The target was a bacterial 1-deoxy-D-xylulose-5-phosphate synthase, or possibly one domain of it: MMKSKIMYIECKKEELVGEARIGRVTFSKSMRSIYYNGKTFKTLKGTGFKSNYFDVDTGEHYWISGCRKDGADRLYGERLPIYIDEDIQEEYWRNIRNLPKMVGTTIINSRK

The starting binder was a 112-residue nanobody: EVQLVESGGGLVQAGGSLRLSCVASGITLSSLFLAWYRQPPGNERDWVATIAGDDTEYADSVKGRFTVSRDNAKNTLYLQMNSLEPEDTATYYCWDQFDNIWGQGTLVTVSS

Backbone model:
């Protein structure tokens, strides 16, 4: 049975800045493949620049990690928001961030 | 709560060996996706090795010289480094991908 986890998923564009989402992913048995929103990601095995996975269909590079309790997931592109998938936003705010007053929020705007 | 602490770095002559340790607290290592990365002075953090379950993978530059292993009873990840070269000089970090937690790093200096 595949485990699932709420994770941070950031598409890396040419300038290290791209759309970031928080959503529920599932894994292959070896944990080397990640499945999210109909996409399959596989490990770059260290060959990526500030990325650890690639979309097998498009070849786009991604950074995929667990969500930090302090919300400091995005390293670059602080001006871009992080979008939280609606179906997991309550669990994210209550259980990961311990900020229940934020429940209902599906967009995180970066502090500079 | 979750912490990773690296140790075992130091100064060693080329051809020598070191064993690095990464001790985890607040989490059990047995099923996690864990990795070693290294950051040479003035350069970017590079992937070194990964252990996930019983599967291990190595960067080409260290394959055959480095071995990652785990002692679940001690909640510790190891990196055995043999036949060290000056190009192996770096700060070595362990990483828990699923919690997005990095250790503070341990410096390895290889002199010629």

The site combined strand residues of the target, including Met7, Phe27, Tyr53, Trp63 and Ser65, with loops carrying the basic Arg32, Lys45 and Arg68. The nanobody's CDR3 met the strands through Trp95, Gln97, Phe98 and Asn100, while its CDR2 residues Asp55 and Glu57 and framework Trp47 lay against the loops. Numbering is sequential along each chain and follows no antibody scheme. All structures were computed, and each change in binding reflects how a prediction model rated that mutant's interface, with nothing measured. The starting design served as the current lead until a mutant displaced it.

W95E, in CDR3, was predicted to diminish binding severely. The binder's Trp95 had rested against target Trp63 and Ser65, and with glutamate there the nanobody could not be placed reliably. Trading a broad indole for a carboxylate probably removed useful packing and put a charge where it was hard to solvate.

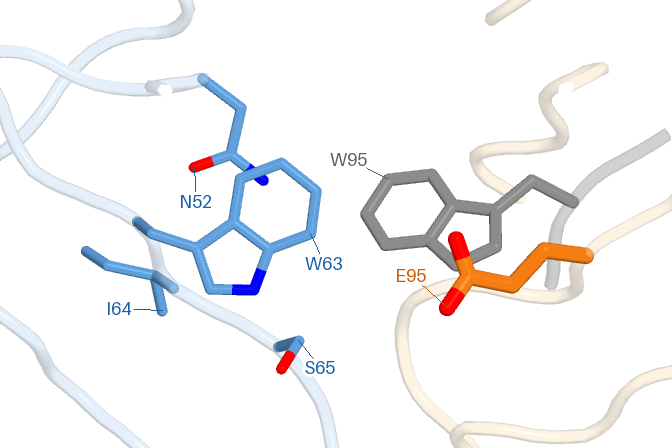
W95E is shown with the old side chain in gray, the new one in orange, and target Asn52, Trp63, Ile64 and Ser65 in blue. In every panel, a dashed line is a polar contact in that particular model; the description keeps to bonds found in a majority of the models.

The CDR2 substitutions D55Q and E57Q together left predicted binding about unchanged. Binder residue 55 shifted its contact from target Arg32 to Ser30, and residue 57 gave up its salt bridge with target Lys45 to lie against Arg32. Either the new contacts were worth about as much as the old, or one substitution offset the other. Neither was kept.

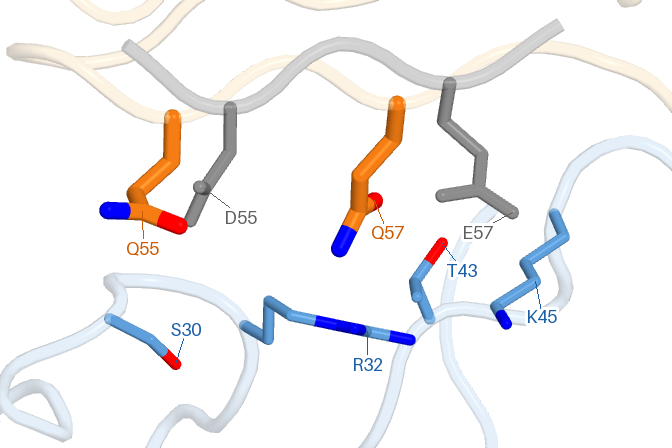
D55Q and E57Q are shown with target Ser30, Arg32, Thr43 and Lys45.

With W95I, computed binding went down sharply. The tryptophan's packing against target Trp63 and Ser65 again gave way to a complex with no dependable arrangement. Since isoleucine is nonpolar, hydrophobicity alone seemed insufficient here, and the size and flat face of the ring probably mattered.

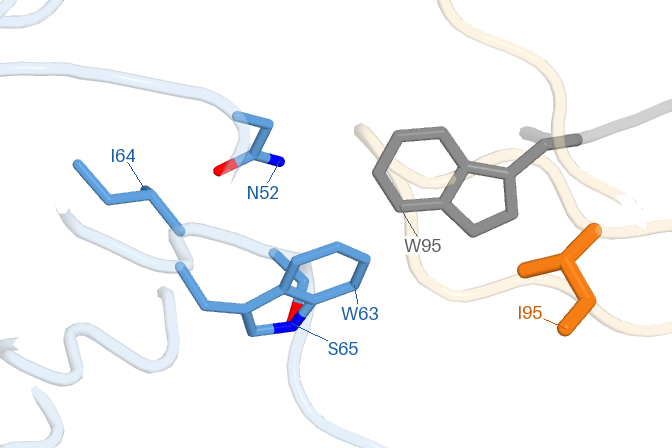
W95I is shown with target Asn52, Trp63, Ile64 and Ser65.

A mutant combining E57S in CDR2 with Q97P in CDR3 had greatly reduced predicted binding. In the current lead, Glu57 paired with target Lys45, while Gln97 hydrogen-bonded to target Tyr53 and, backbone to backbone, to Gly66. The mutant gave no trustworthy complex to compare. Proline lacks an amide hydrogen and restricts the backbone, so it may have disrupted the Gly66 pairing, but its effect could not be separated from the loss of the acid.

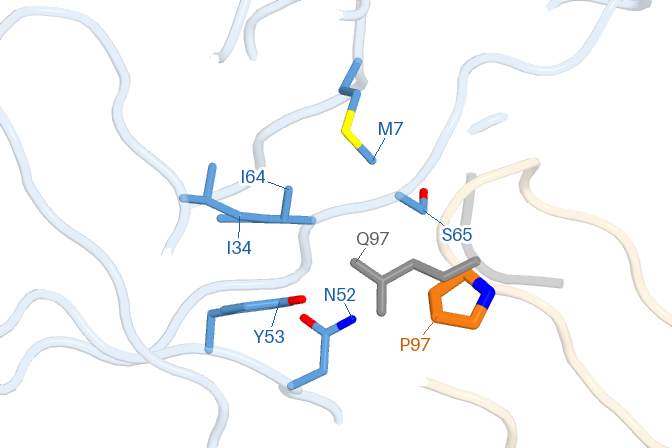
Q97P is shown with target Met7, Ile34, Asn52, Tyr53, Ile64 and Ser65.

W95M and F98V, both in CDR3, were predicted to diminish binding drastically. The binder's Phe98 had covered target Lys5, Met7, Phe27 and Met31, complementing the contact of Trp95 with target Trp63 and Ser65. Without these rings, no convincing binding mode emerged. The smaller side chains presumably covered too little surface, although the cost of F98V alone remained unknown.

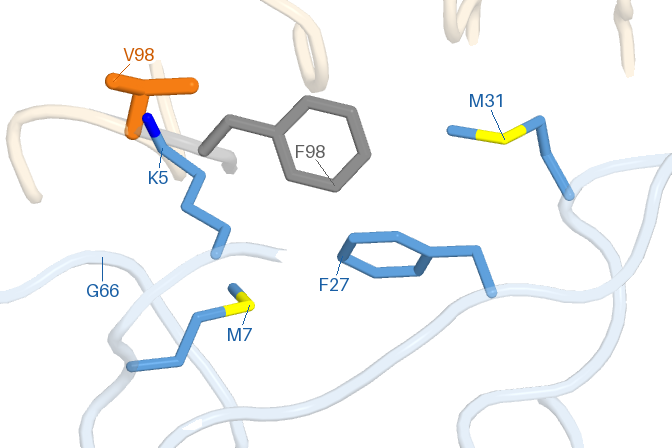
F98V is shown with target Lys5, Met7, Phe27, Met31 and Gly66.

When F33Y in CDR1 was paired with E57D in CDR2, computed binding went up. The binder's Phe33 had only grazed target Met31 and Tyr53, whereas Tyr33 packed against Met31. Asp57 preserved the salt bridge to target Lys45 on a shorter side chain, and neighbouring binder Thr56 gained a backbone hydrogen bond to target Arg32. Better packing, a closer fit of CDR2 or both could have been responsible. The double mutant became the current lead.

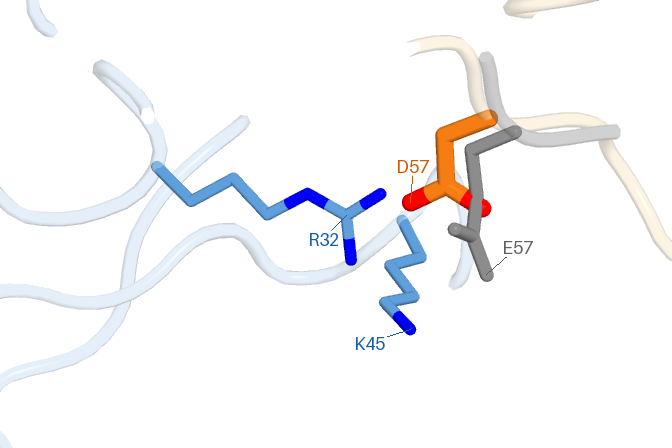
E57D is shown with target Arg32 and Lys45.

Y33E, made on that background, reduced predicted binding. Glu33 lost the tyrosine's packing against target Met31 and merely brushed Thr43 and Tyr53, and the binder's framework Glu44 stopped packing against target Lys50. An aromatic ring apparently suited the methionine better than an acid did, despite the many basic residues around the site.

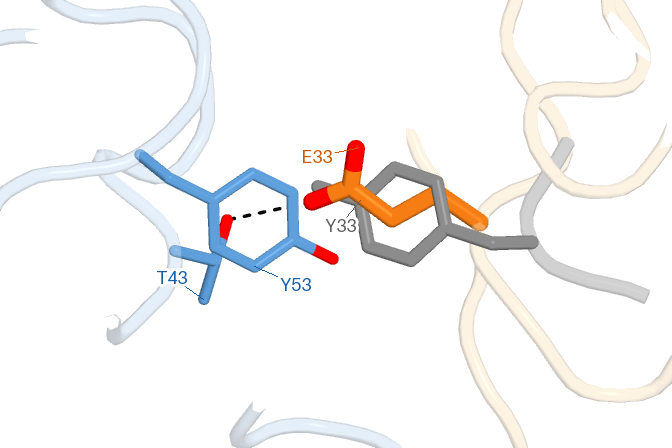
Y33E is shown with target Thr43 and Tyr53, with the old binder laid onto the new pose.

For the CDR3 pair D99E and N100S, computed binding went down. Binder residue 99 was marginal to the interface as either acid. Asn100 had lain against target Ser65, Gly66 and Arg68, whereas Ser100 kept only the Gly66 packing and the backbone hydrogen bond to Arg68. In CDR2, Asp55 gained packing and a salt bridge with target Arg32 as Thr56 lost its bond to that residue. The smaller footprint of serine was a plausible cause, though it was not tested alone.

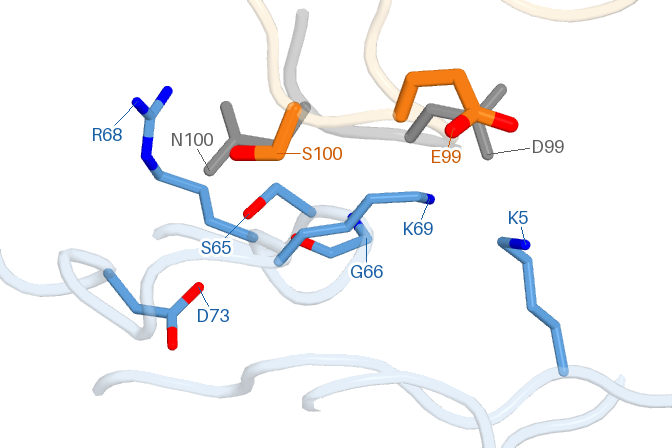
D99E and N100S are shown with target Lys5, Ser65, Gly66, Arg68, Lys69 and Asp73.

D57G was predicted to diminish binding. The binder's Asp57 had packed and formed a salt bridge with target Lys45, while glycine made no lasting contact and may also have loosened CDR2. Binder Asp55 picked up a salt bridge to target Arg32, and binder Gln97 packed against target Tyr53, but these gains evidently did not compensate.

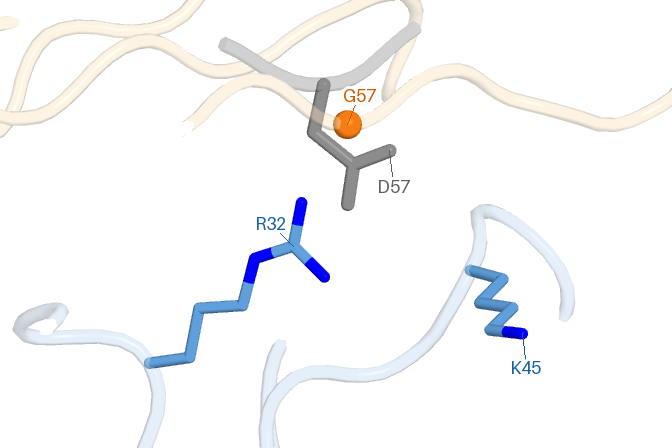
D57G is shown with target Arg32 and Lys45.

With D55N in CDR2, predicted binding was improved. Binder residue 55 lay against target Ser30 both before and after. Around it, Asp57 shifted its packing from target Lys45 to Arg32, and Thr56 lost its backbone bond to Arg32. These contacts did not clearly explain the gain, although removing a charge close to Asp57 may have eased repulsion within the loop. Asn55 joined Tyr33 and Asp57 in the current lead.

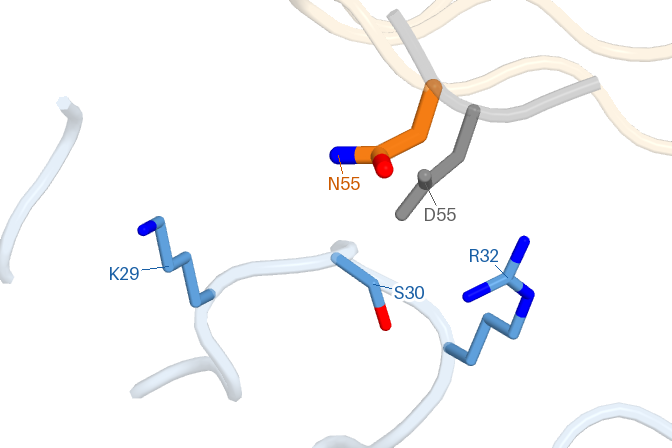
D55N is shown with target Lys29, Ser30 and Arg32.

Q97F, in CDR3, was predicted to boost binding. The glutamine had hydrogen-bonded to target Tyr53 and the backbone of Ile64. Phenylalanine gave up those bonds and instead packed against target Met7, Phe27, Tyr53, Ile64 and Ser65, while keeping the backbone pairing with Gly66. This largely nonpolar patch seemed better served by a ring that covered it than by an amide that bonded to its polar groups. Phe97 was carried forward into the current lead.

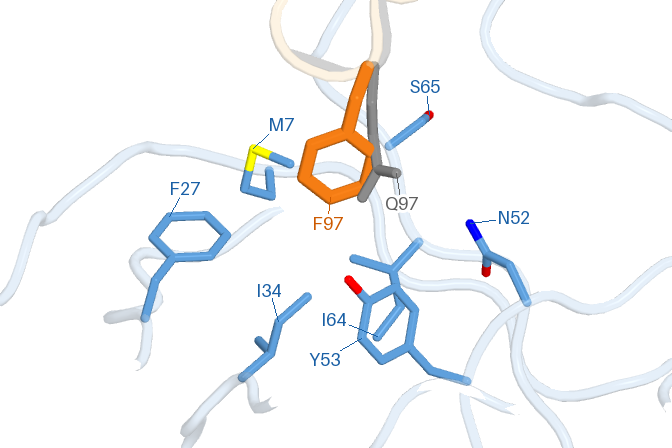
Q97F is shown with target Met7, Phe27, Ile34, Asn52, Tyr53, Ile64 and Ser65.

After S31D in CDR1, predicted binding was essentially unchanged. Neither serine nor aspartate at this binder position made a persistent contact with the target, so the added charge presumably had no partner within reach. The current lead kept Ser31.

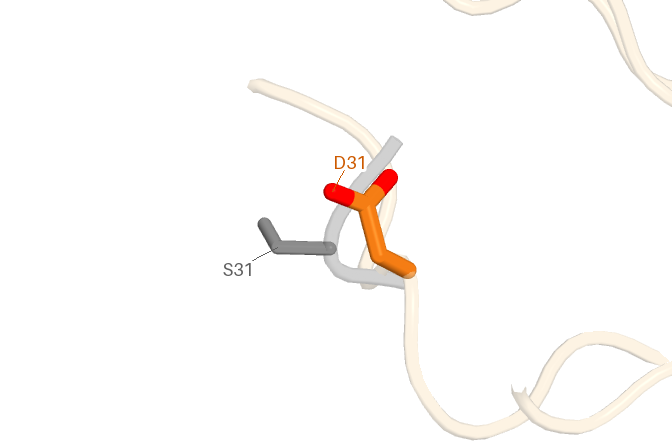
S31D is shown with no target residue close enough to be drawn.

N100Q sent computed binding steeply down. The binder's Asn100 had hydrogen-bonded to target Ser65, packed against Ser65, Gly66 and Arg68, and made a backbone hydrogen bond to Arg68. Glutamine retained the Ser65 contacts and the Arg68 packing, but lost the backbone bond to Arg68 and exchanged packing against Gly66 for a hydrogen bond to its backbone. The extra methylene may have spoiled a close fit, although the contact changes looked modest for so large a drop.

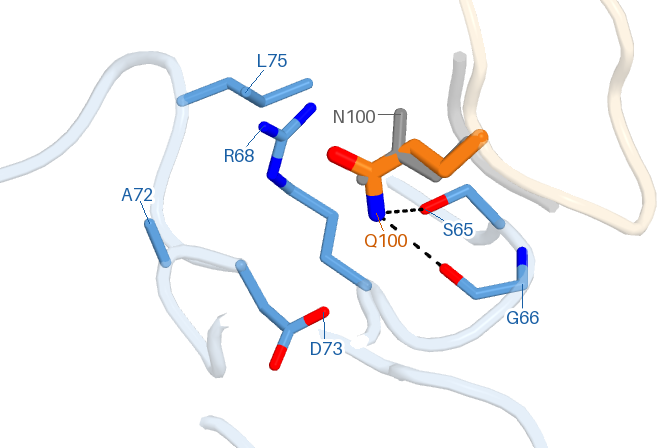
N100Q is shown with target Ser65, Gly66, Arg68, Ala72, Asp73 and Leu75.

With D57S, predicted binding was greatly reduced. In the current lead, Asp57 formed salt bridges with target Arg32 and Lys45, and serine held no stable contact in their place. A short, neutral hydroxyl was probably a poor substitute for a carboxylate between these positive charges.

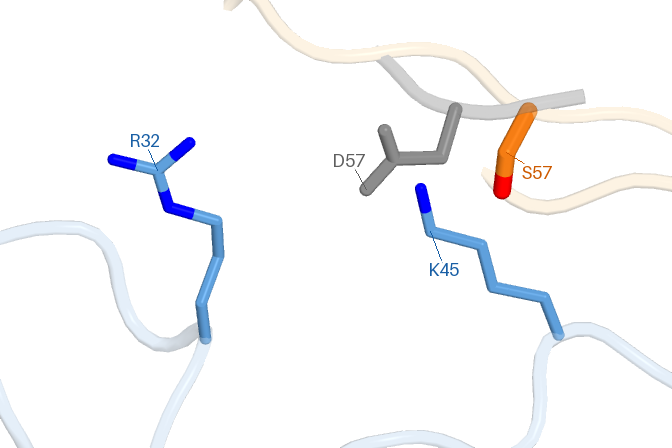
D57S is shown with target Arg32 and Lys45.

The CDR3 substitutions N100D and I101R were together predicted to diminish binding severely. The binder's Asn100 had fitted against target Ser65, Gly66 and Arg68, while Ile101 only skimmed Arg68, and the mutant's placement was too uncertain to read contacts from. Aspartate lacks the side-chain hydrogen-bond donor of asparagine, and the new arginine may have been repelled by target Arg68. Either or both could have caused the loss.

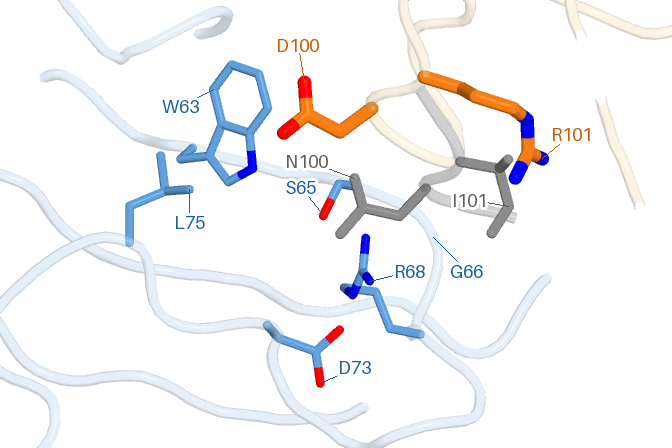
N100D and I101R are shown with target Trp63, Ser65, Gly66, Arg68, Asp73 and Leu75.

When S31V in CDR1 was combined with D57P in CDR2, computed binding went down. Binder residue 31 still had no consistent partner. Pro57 lost the salt bridges to target Arg32 and Lys45, and binder Asn55 came away from target Ser30. The missing carboxylate, perhaps with a change in loop shape, was the likelier cause, though a contribution from valine could not be excluded.

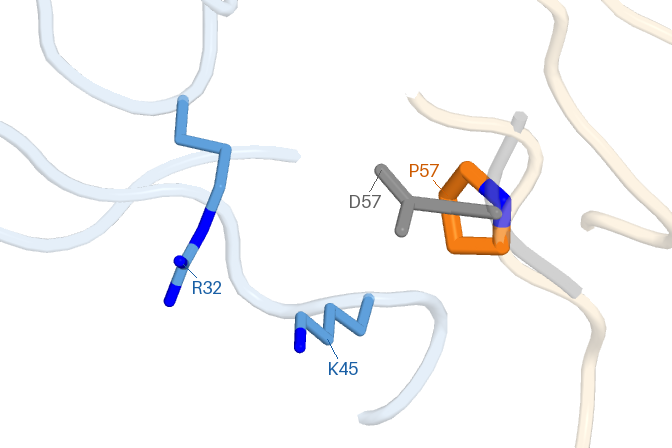
D57P is shown with target Arg32 and Lys45.

The best design overall carried F33Y, D55N, E57D and Q97F, with a confidently modelled interface and predicted binding far better than at the start: EVQLVESGGGLVQAGGSLRLSCVASGITLSSLYLAWYRQPPGNERDWVATIAGDNTDYADSVKGRFTVSRDNAKNTLYLQMNSLEPEDTATYYCWDFFDNIWGQGTLVTVSS

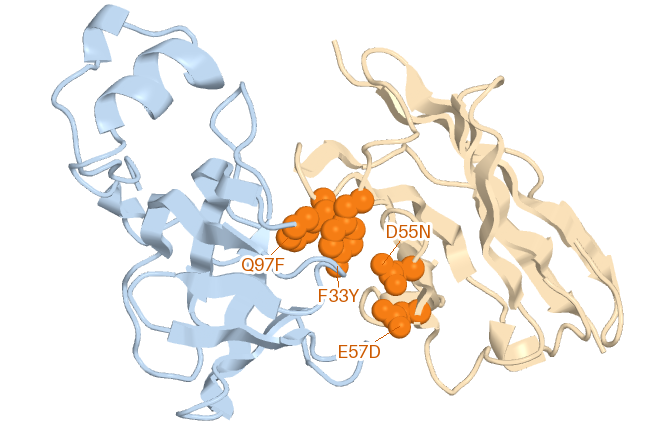
The whole final complex is shown with the target in pale blue, the binder in pale orange, and the side chains that differ from the start as orange spheres.

Against this target, the predictions favored an aromatic CDR3 spread over the strands. Binder Trp95 lay on target Trp63 and Ser65, binder Phe97 covered the patch around target Met7, Phe27 and Tyr53 while pairing with the Gly66 backbone, and binder Phe98 extended that cover to target Lys5 and Met31. Beside them, asparagine was preferred at binder position 100, where its length appeared to suit target Ser65, Gly66 and Arg68.

Around that core, the favored design had Tyr33 packing against target Met31 and hydrogen-bonding to Tyr53, a neutral Asn55 beside target Ser30, and an acidic Asp57 between target Arg32 and Lys45. The framework also made contacts, though these positions were never varied: Glu44 with target Phe49 and Lys50, Trp47 with target Lys45 and Gly46, and Trp102 with target Trp63.

The predictions argued against replacing the binder's Trp95 with a non-aromatic residue, putting an acid at position 33 or lengthening Asn100. Every mutant that removed Asp57 also fared worse, although the original glutamate could be exchanged for glutamine alongside D55Q. Proline at 97, valine at 98, and serine or aspartate at 100 appeared only in unfavorable double mutants, so the case against each was less direct. Adding negative charge was no general solution to this basic site, and an acid was favored chiefly where it could sit directly between the target's positive side chains.